# Fitting a minibinder to a Streptomyces carbohydrate-binding protein

How does a binder cover a surface where greasy side chains lie beside charged ones? Nonpolar groups benefit from burial, but burying a charge without a partner is costly. Our target, a carbohydrate-binding protein from an unclassified Streptomyces, poses this problem to a 93-residue minibinder. All structures and binding changes here are computed, and none is measured in the lab.

Target sequence: MTRAENFDDYGAISLVDESKASGTAVSATADGAWLKFTDARLITGASTVTARLAGAAGTLQVRPGSPTGRLLGTAHFDGTSSPYSYDTVTAPLTGAAKGVRNVCLVLSKGLRLSTFNLGPVSGG

Starting binder: QKVKFKPIFSELGKDADGNPVFNLLLKNKKGKKYLVSVKDKDASEKEVSEFIDFIKKFFSSISDKDDEKIIKEIDFKVENQFPEFKFDLRIFQ

Structure prediction before any mutation:
């Protein structure tokens, strides 16, 4: 599980309170907002993304290397009635090319992301 | 030996009540990240900037210490040099 505010690089985001009581989340201030995480362990063997989201309906895309990298998958979010009400969404991912060391999340405007997980799925 | 922190992100944002919050995300050479959030309703923009520069300088000069020692040292320095500021420090990994 990865905190969204624990990013290594960014575009078009702000930090917001996750709840009125405590916590931090990342808010997308425009379509195409993005976060980069350089921990290769996050993307290695990943076949799903799970994201805890609030706010406006939209999408979260997973891309390797850069915010314009090959689309690995898209999580669809129906929105919530409040910026402090969170739902969890999950989407399948196509595997990243060998040697990829970075993962980017690309967000539509108005999404708030608190945490995400890039999980392996046993290929049996 | 000194392990310098590199600023990744900074912004003057707002909390859930609409009050100004200055956020500063820092990363050391080992990849460990620290998020500093500063709130003070009465401080000027210049005073907030001076506090943030102090925080950046502190993290640029700190060595390979464990997190508890880092927290104790910065709490002591802030209490002595900037007692009017309230900040929150979060450590990742």
């Amino acid at each position: 599980m990865t905190r969204a505010e624990n990013f290594d690089d960014y575009g078009a985001i702000s930090l917001v309170d996750e709840s009125k009581a405590s916590g931090t989340a990342v808010s997308a201030t425009a379509d195409g907002a993005w976060l980069k995480f350089t921990d290769a362990r996050l993307i290695t063997g990943a076949s799903t993304v799970t994201a805890r989201l609030a706010g406006a309906a939209g999408t979260l895309q997973v891309r390797p290397g850069s915010p314009t990298g090959r689309l690995l998958g898209t999580a669809h979010f129906d929105g919530t009635s409040s910026p402090y009400s969170y739902d969890t969404v999950t989407a399948p991912l196509t595997g990243a090319a060998k040697g990829v060391r970075n993962v980017c999340l690309v967000l539509s405007k108005g999404l708030r992301l608190s945490t995400f997980n890039l999980g392996p799925v046993s290929g049996g | 030996q000194k392990v310098k922190f590199k600023p990744i992100f900074s912004e003057l944002g707002k909390d859930a009540d609409g009050n100004p919050v200055f956020n500063l995300l820092l990363k050391n050479k080992k990849g460990k990240k620290y998020l500093v959030s500063v709130k003070d309703k009465d401080a000027s923009e210049k005073e907030v900037s001076e506090f943030i520069d102090f925080i950046k300088k502190f993290f640029s000069s700190i060595s390979d210490k464990d997190d508890e020692k880092i927290i104790k040292e910065i709490d002591f320095k802030v209490e002595n040099q900037f007692p009017e500021f309230k900040f929150d420090l979060r450590i990742f990994q």

The target offers hydrophobic F7, Y10, I13 and L15 near acidic E5, D8 and D17. The binder meets them with four strands and adjoining loops. Each trial is compared with the working design, the best so far, and every swap is in the binder.

## Trial 1: F9→L + D15→N + A16→M

Does binding survive F9→L + D15→N + A16→M intact?

Result: No, it is predicted to weaken sharply. In the first strand, F9 rests on target F7, Y10, I13 and L15, while D15 grazes target D17. Loop residue A16 nestles against target D17, K20 and Y84, making a backbone hydrogen bond to D17. The variant has no reliable placement, and this trial cannot apportion blame.

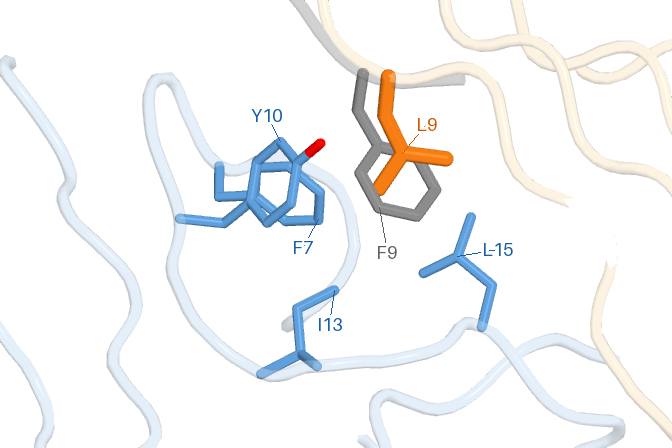
F9→L is shown with the old side chain gray, the new one orange, and target F7, Y10, I13 and L15 blue. In every panel, a dashed line is a polar contact in that particular model; the description keeps to bonds found in a majority of the models.

## Trial 2: K33→R

Is this binder improved by K33→R?

Result: It appears not; modelled binding worsens greatly. Third-strand K33 hydrogen-bonds to target N6, leans on N6 and F7, and pairs with D8. Arginine keeps the salt bridge but hydrogen-bonds to F7's backbone instead. Binder N23 gains a backbone partner in target L15, but K27 loses target D8 and F92 loses target R3. The broader charged tip may crowd this spot.

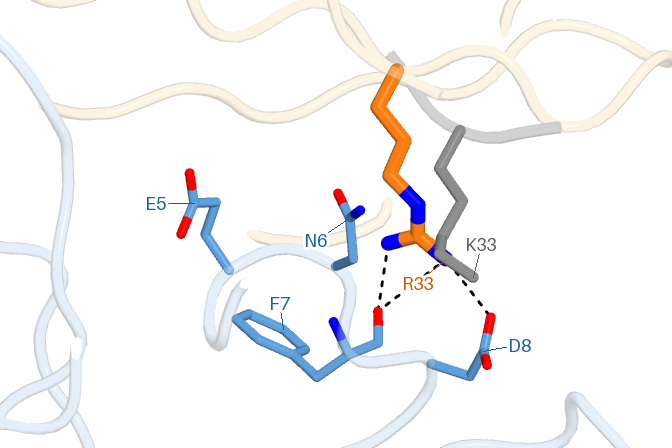
K33→R appears with target E5, N6, F7 and D8.

## Trial 3: K27→Y

Judge the K27→Y variant: does binding to the target drop?

Result: Yes, the predicted drop is steep. K27, in the second strand, forms a salt bridge with target D8. Tyrosine cannot supply that charge, and no dependable complex emerges.

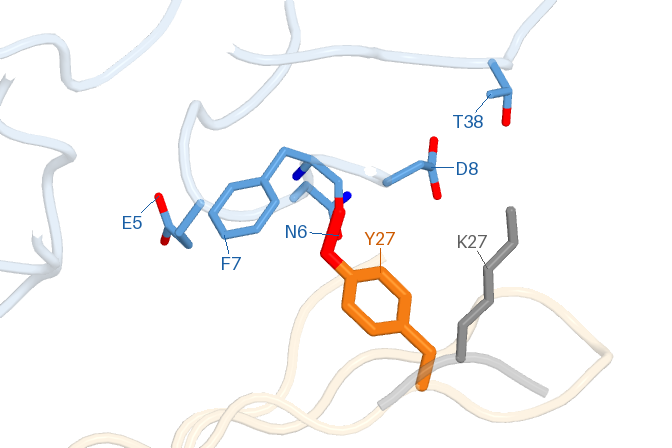
K27→Y appears with target E5, N6, F7, D8 and T38.

## Trial 4: L35→I

Does L35→I weaken or strengthen the association?

Result: It weakens it in the model. Third-strand L35 lies against target L15, which isoleucine only brushes, and binder K33 slips off target F7. The two side chains are equal in size, so shape probably matters here.

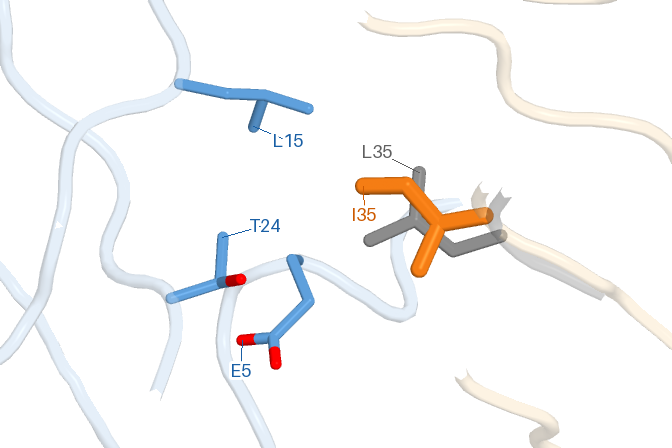
L35→I appears with target E5, L15 and T24.

## Trial 5: K27→H

Gain, loss or no change from K27→H?

Result: A large predicted loss. Histidine is shorter than lysine and mostly neutral, and the docking becomes uncertain. Like tyrosine, it suggests that target D8 needs a positive charge within reach.

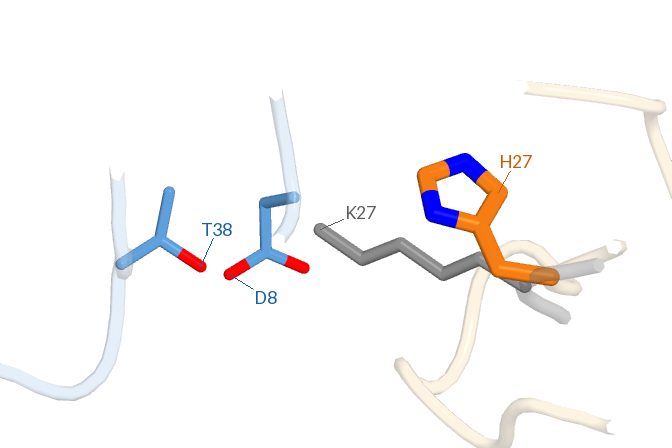
K27→H appears with target D8 and T38.

## Trial 6: F92→A

Does binding survive F92→A intact?

Result: No, computed binding weakens severely. F92, in the terminal loop, covers target R3, E5 and N6, whereas alanine merely skims E5 and N6. Binder R90 also loses its salt bridge to target E5, and K33 leaves target F7. A methyl group seems too small to support this edge.

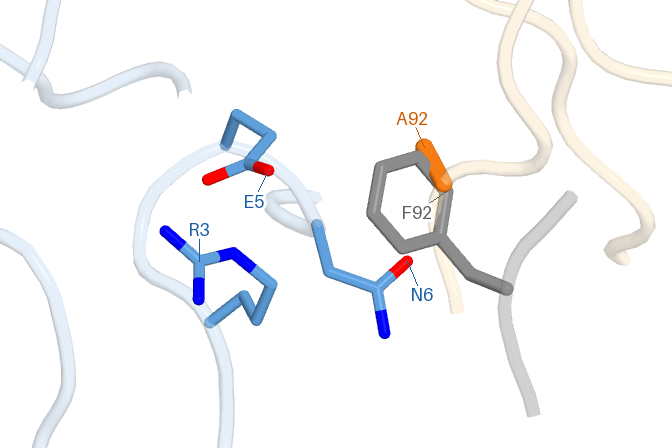
F92→A appears with target R3, E5 and N6.

## Trial 7: F9→L

Is this binder improved by F9→L alone?

Result: It appears not; predicted binding is far worse. No reliable complex forms, so this swap could account for trial 1 by itself. Leucine is hydrophobic, but probably cannot span target F7, Y10, I13 and L15 as the ring does.

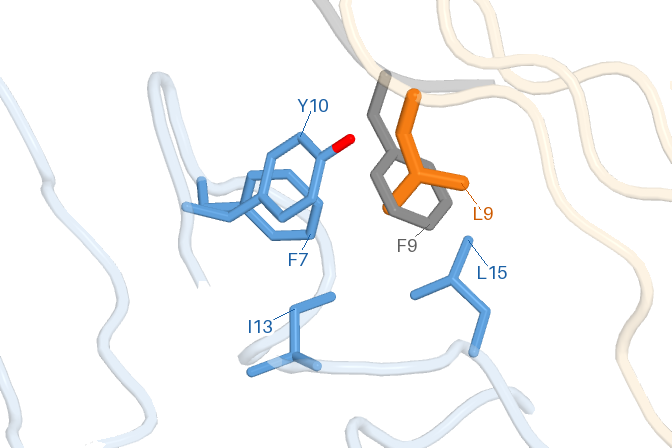
F9→L appears with target F7, Y10, I13 and L15.

## Trial 8: I8→M

Judge the I8→M variant: does binding drop?

Result: Yes, it drops in the model. First-strand I8 touches target F7, and methionine extends to D8 as well. But binder K33 loses target F7, and R90 loses its pairing with target E5. The added reach may unsettle other contacts.

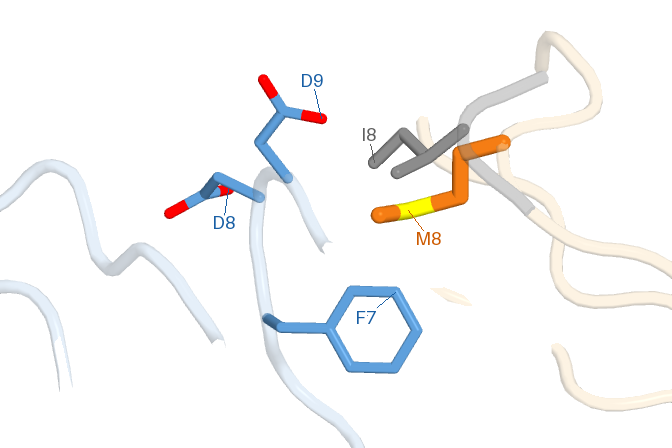
I8→M appears with target F7, D8 and D9.

## Trial 9: F9→I

Does F9→I weaken or strengthen the association?

Result: It is expected to weaken it greatly. Isoleucine, like leucine, leaves the binder without a settled position. The target's hydrophobic patch seems to call for phenylalanine's broad, flat face.

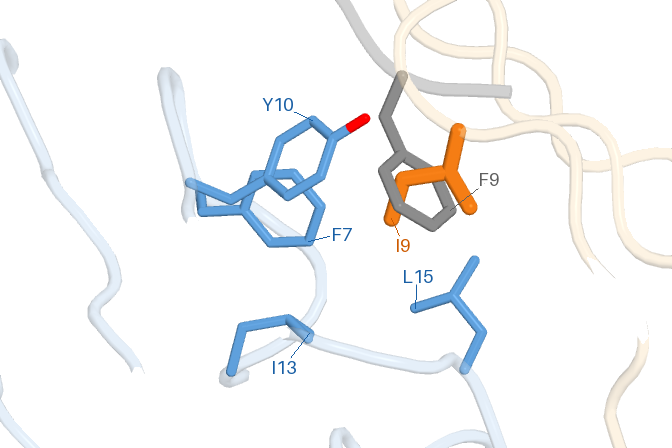
F9→I appears with target F7, Y10, I13 and L15.

## Trial 10: R90→K

Gain, loss or no change from R90→K?

Result: Essentially no predicted change, so R90 stays. This fourth-strand arginine pairs with target E5 and hydrogen-bonds to T24, but sits near the like charge of R3. Lysine keeps only the salt bridge, perhaps the part that matters. Binder K33 meanwhile trades packing on target F7 for a hydrogen bond to N6's backbone.

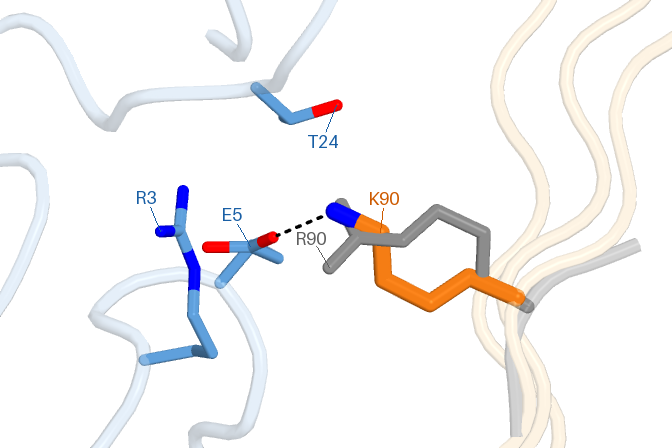
R90→K appears with target R3, E5 and T24.

## Trial 11: L25→R + K33→L + F92→Y

Does binding survive L25→R + K33→L + F92→Y intact?

Result: No, modelled binding weakens drastically, with no trustworthy arrangement. The swaps put a charge where second-strand L25 meets target F7, remove a partner of target D8, and add a hydroxyl to the ring beside target N6. Any of them could contribute.

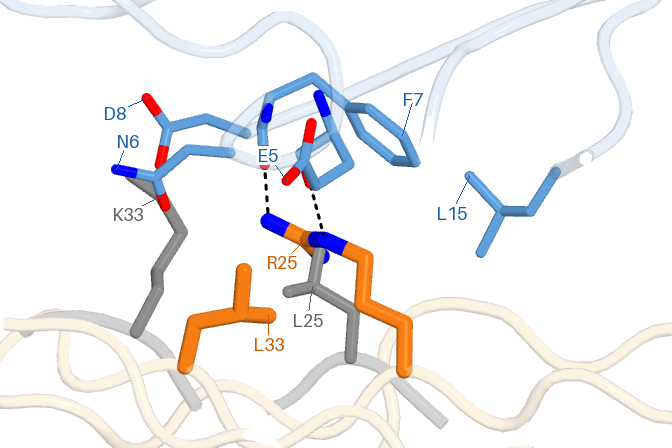
L25→R + K33→L appear with target E5, N6, F7, D8 and L15.

## Trial 12: F92→L

Is this binder improved by F92→L?

Result: It appears so; predicted binding improves, and L92 enters the working design. Leucine gives up target R3 but stays against E5 and N6. Recalling alanine, we can infer that this position needs some bulk, though not a ring.

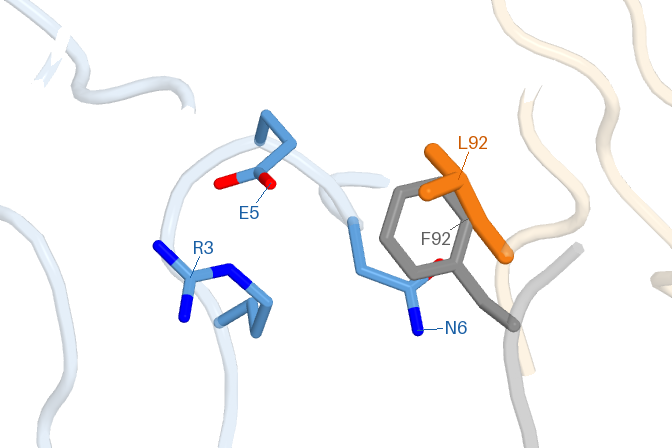
F92→L appears with target R3, E5 and N6.

## Trial 13: K33→I

Judge the K33→I variant: does binding drop?

Result: Yes, computed binding plunges, and the placement is unreliable. Isoleucine can neither hydrogen-bond to target N6 nor pair with D8. Since arginine also fares badly, lysine's slender shape probably matters along with its charge.

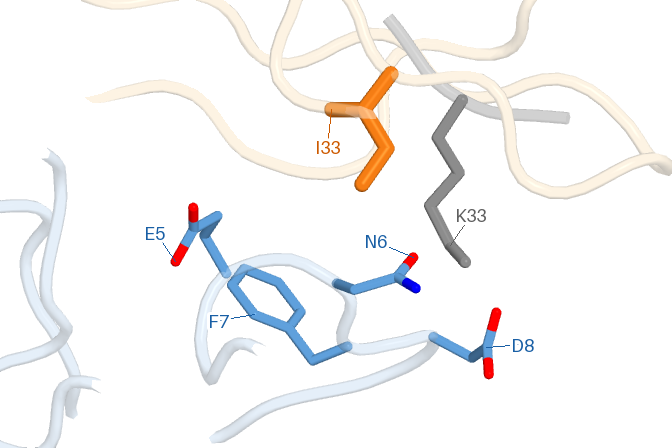
K33→I appears with target E5, N6, F7 and D8.

## Trial 14: V21→K

Does V21→K weaken or strengthen the association?

Result: It strengthens it in the model, and K21 joins L92 in the working design. Second-strand V21 has no lasting contact with the target. Lysine reaches target D17 and forms a salt bridge, the likely source of the gain.

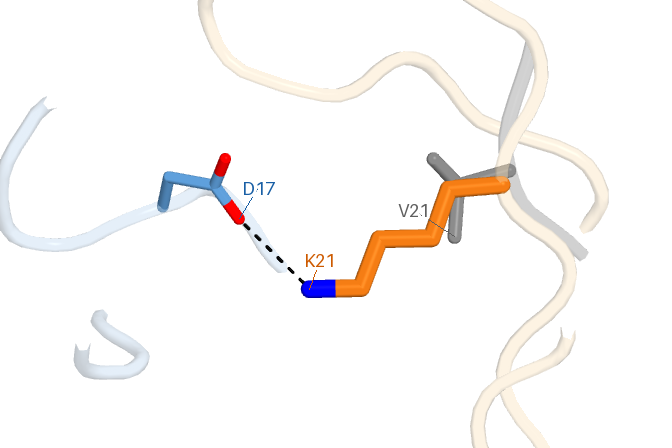
V21→K appears with target D17.

## Trial 15: L25→F

Gain, loss or no change from L25→F?

Result: A heavy predicted loss. L25 sits against target F7, and with phenylalanine no convincing complex appears. Two rings can stack well, but there may be too little room here.

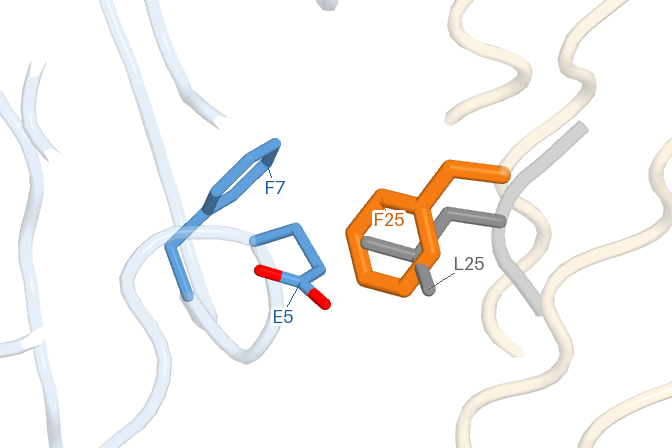
L25→F appears with target E5 and F7.

## Trial 16: L35→F

Does binding survive L35→F intact?

Result: No, it is predicted to weaken greatly. Phenylalanine still meets target L15, as leucine does, and binder I8 even gains contact with target F7. These contacts do not explain the loss.

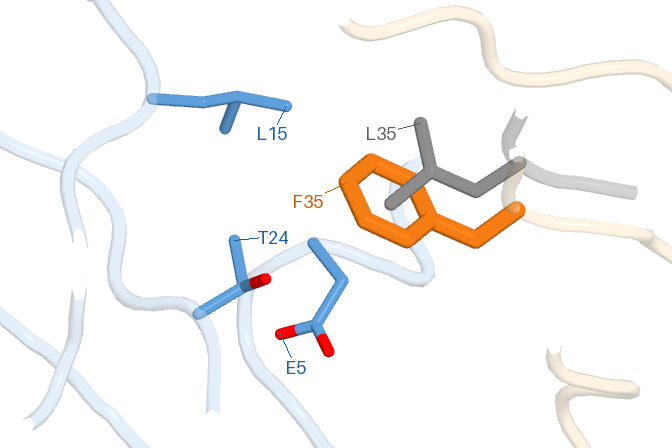
L35→F appears with target E5, L15 and T24.

## Trial 17: L25→I + Y34→F + Q93→N

Is this binder improved by L25→I + Y34→F + Q93→N?

Result: It appears so; modelled binding improves, and the working design takes all three. I25 keeps the contact with target F7, third-strand position 34 still has no steady partner, and the terminal residue still only grazes target N6. Binder I8 loses a contact with target D8, and L35 one with target L15. The contacts leave the gain unexplained, and no single swap can claim it.

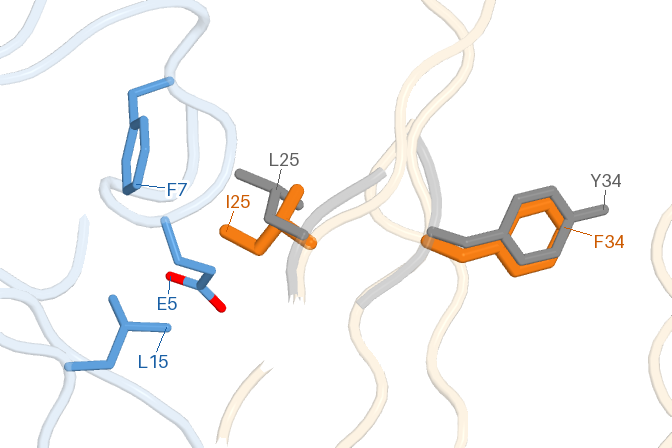
L25→I + Y34→F appear with target E5, F7 and L15.

## Trial 18: D88→E

Judge the D88→E variant: does binding drop?

Result: No, predicted binding holds about steady, and D88 stays. Neither acid engages the target from this fourth-strand position, so the extra methylene plausibly matters little.

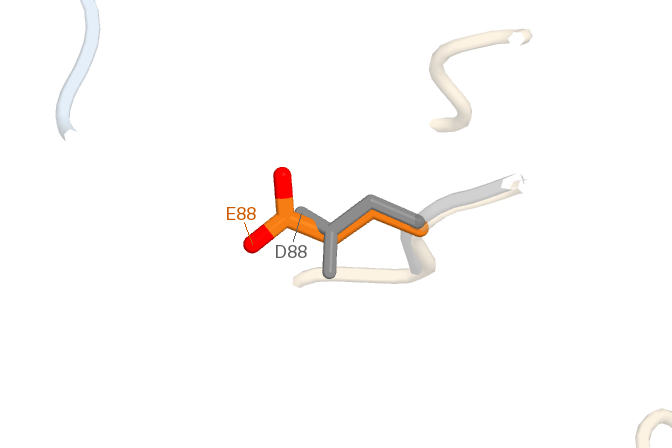
D88→E appears with no target residue near enough to be drawn.

## What this target wants

The best design overall carries V21→K + L25→I + Y34→F + F92→L + Q93→N. It has a confidently modelled interface and is predicted to bind far better than the start.

Final binder: QKVKFKPIFSELGKDADGNPKFNLILKNKKGKKFLVSVKDKDASEKEVSEFIDFIKKFFSSISDKDDEKIIKEIDFKVENQFPEFKFDLRILN

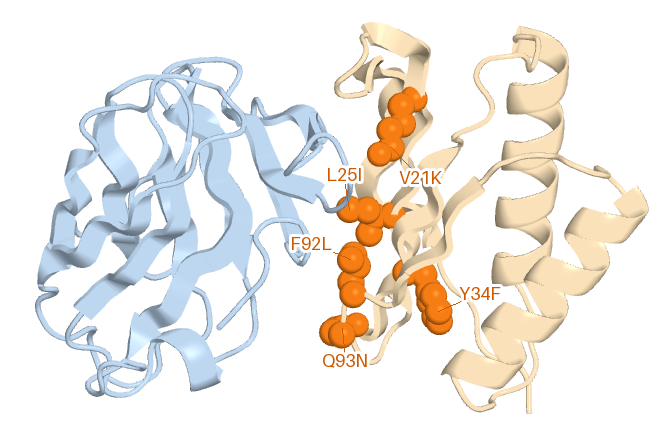
The final complex shows the target pale blue, the binder pale orange, and side chains that differ from the start as orange spheres.

The predictions favor phenylalanine at binder position 9, across target F7, Y10, I13 and L15. They prefer leucine or isoleucine at 25, against target F7, and leucine at 92, against target E5 and N6. Around this packing, they favor positive charges facing the target's acids: K21 for D17, K27 and K33 for D8, and arginine or lysine at 90 for E5. Binder E11, A16 and N23 also keep their contacts, though none is tested alone.

The predictions warn against shrinking binder F9 to leucine or isoleucine, cutting position 92 to alanine, putting phenylalanine at 25 or 35, and replacing K27 or K33, even K33 with arginine. They also prefer I8 to methionine and L35 to isoleucine, so on this surface a chemically similar side chain is no guarantee of a similar fit.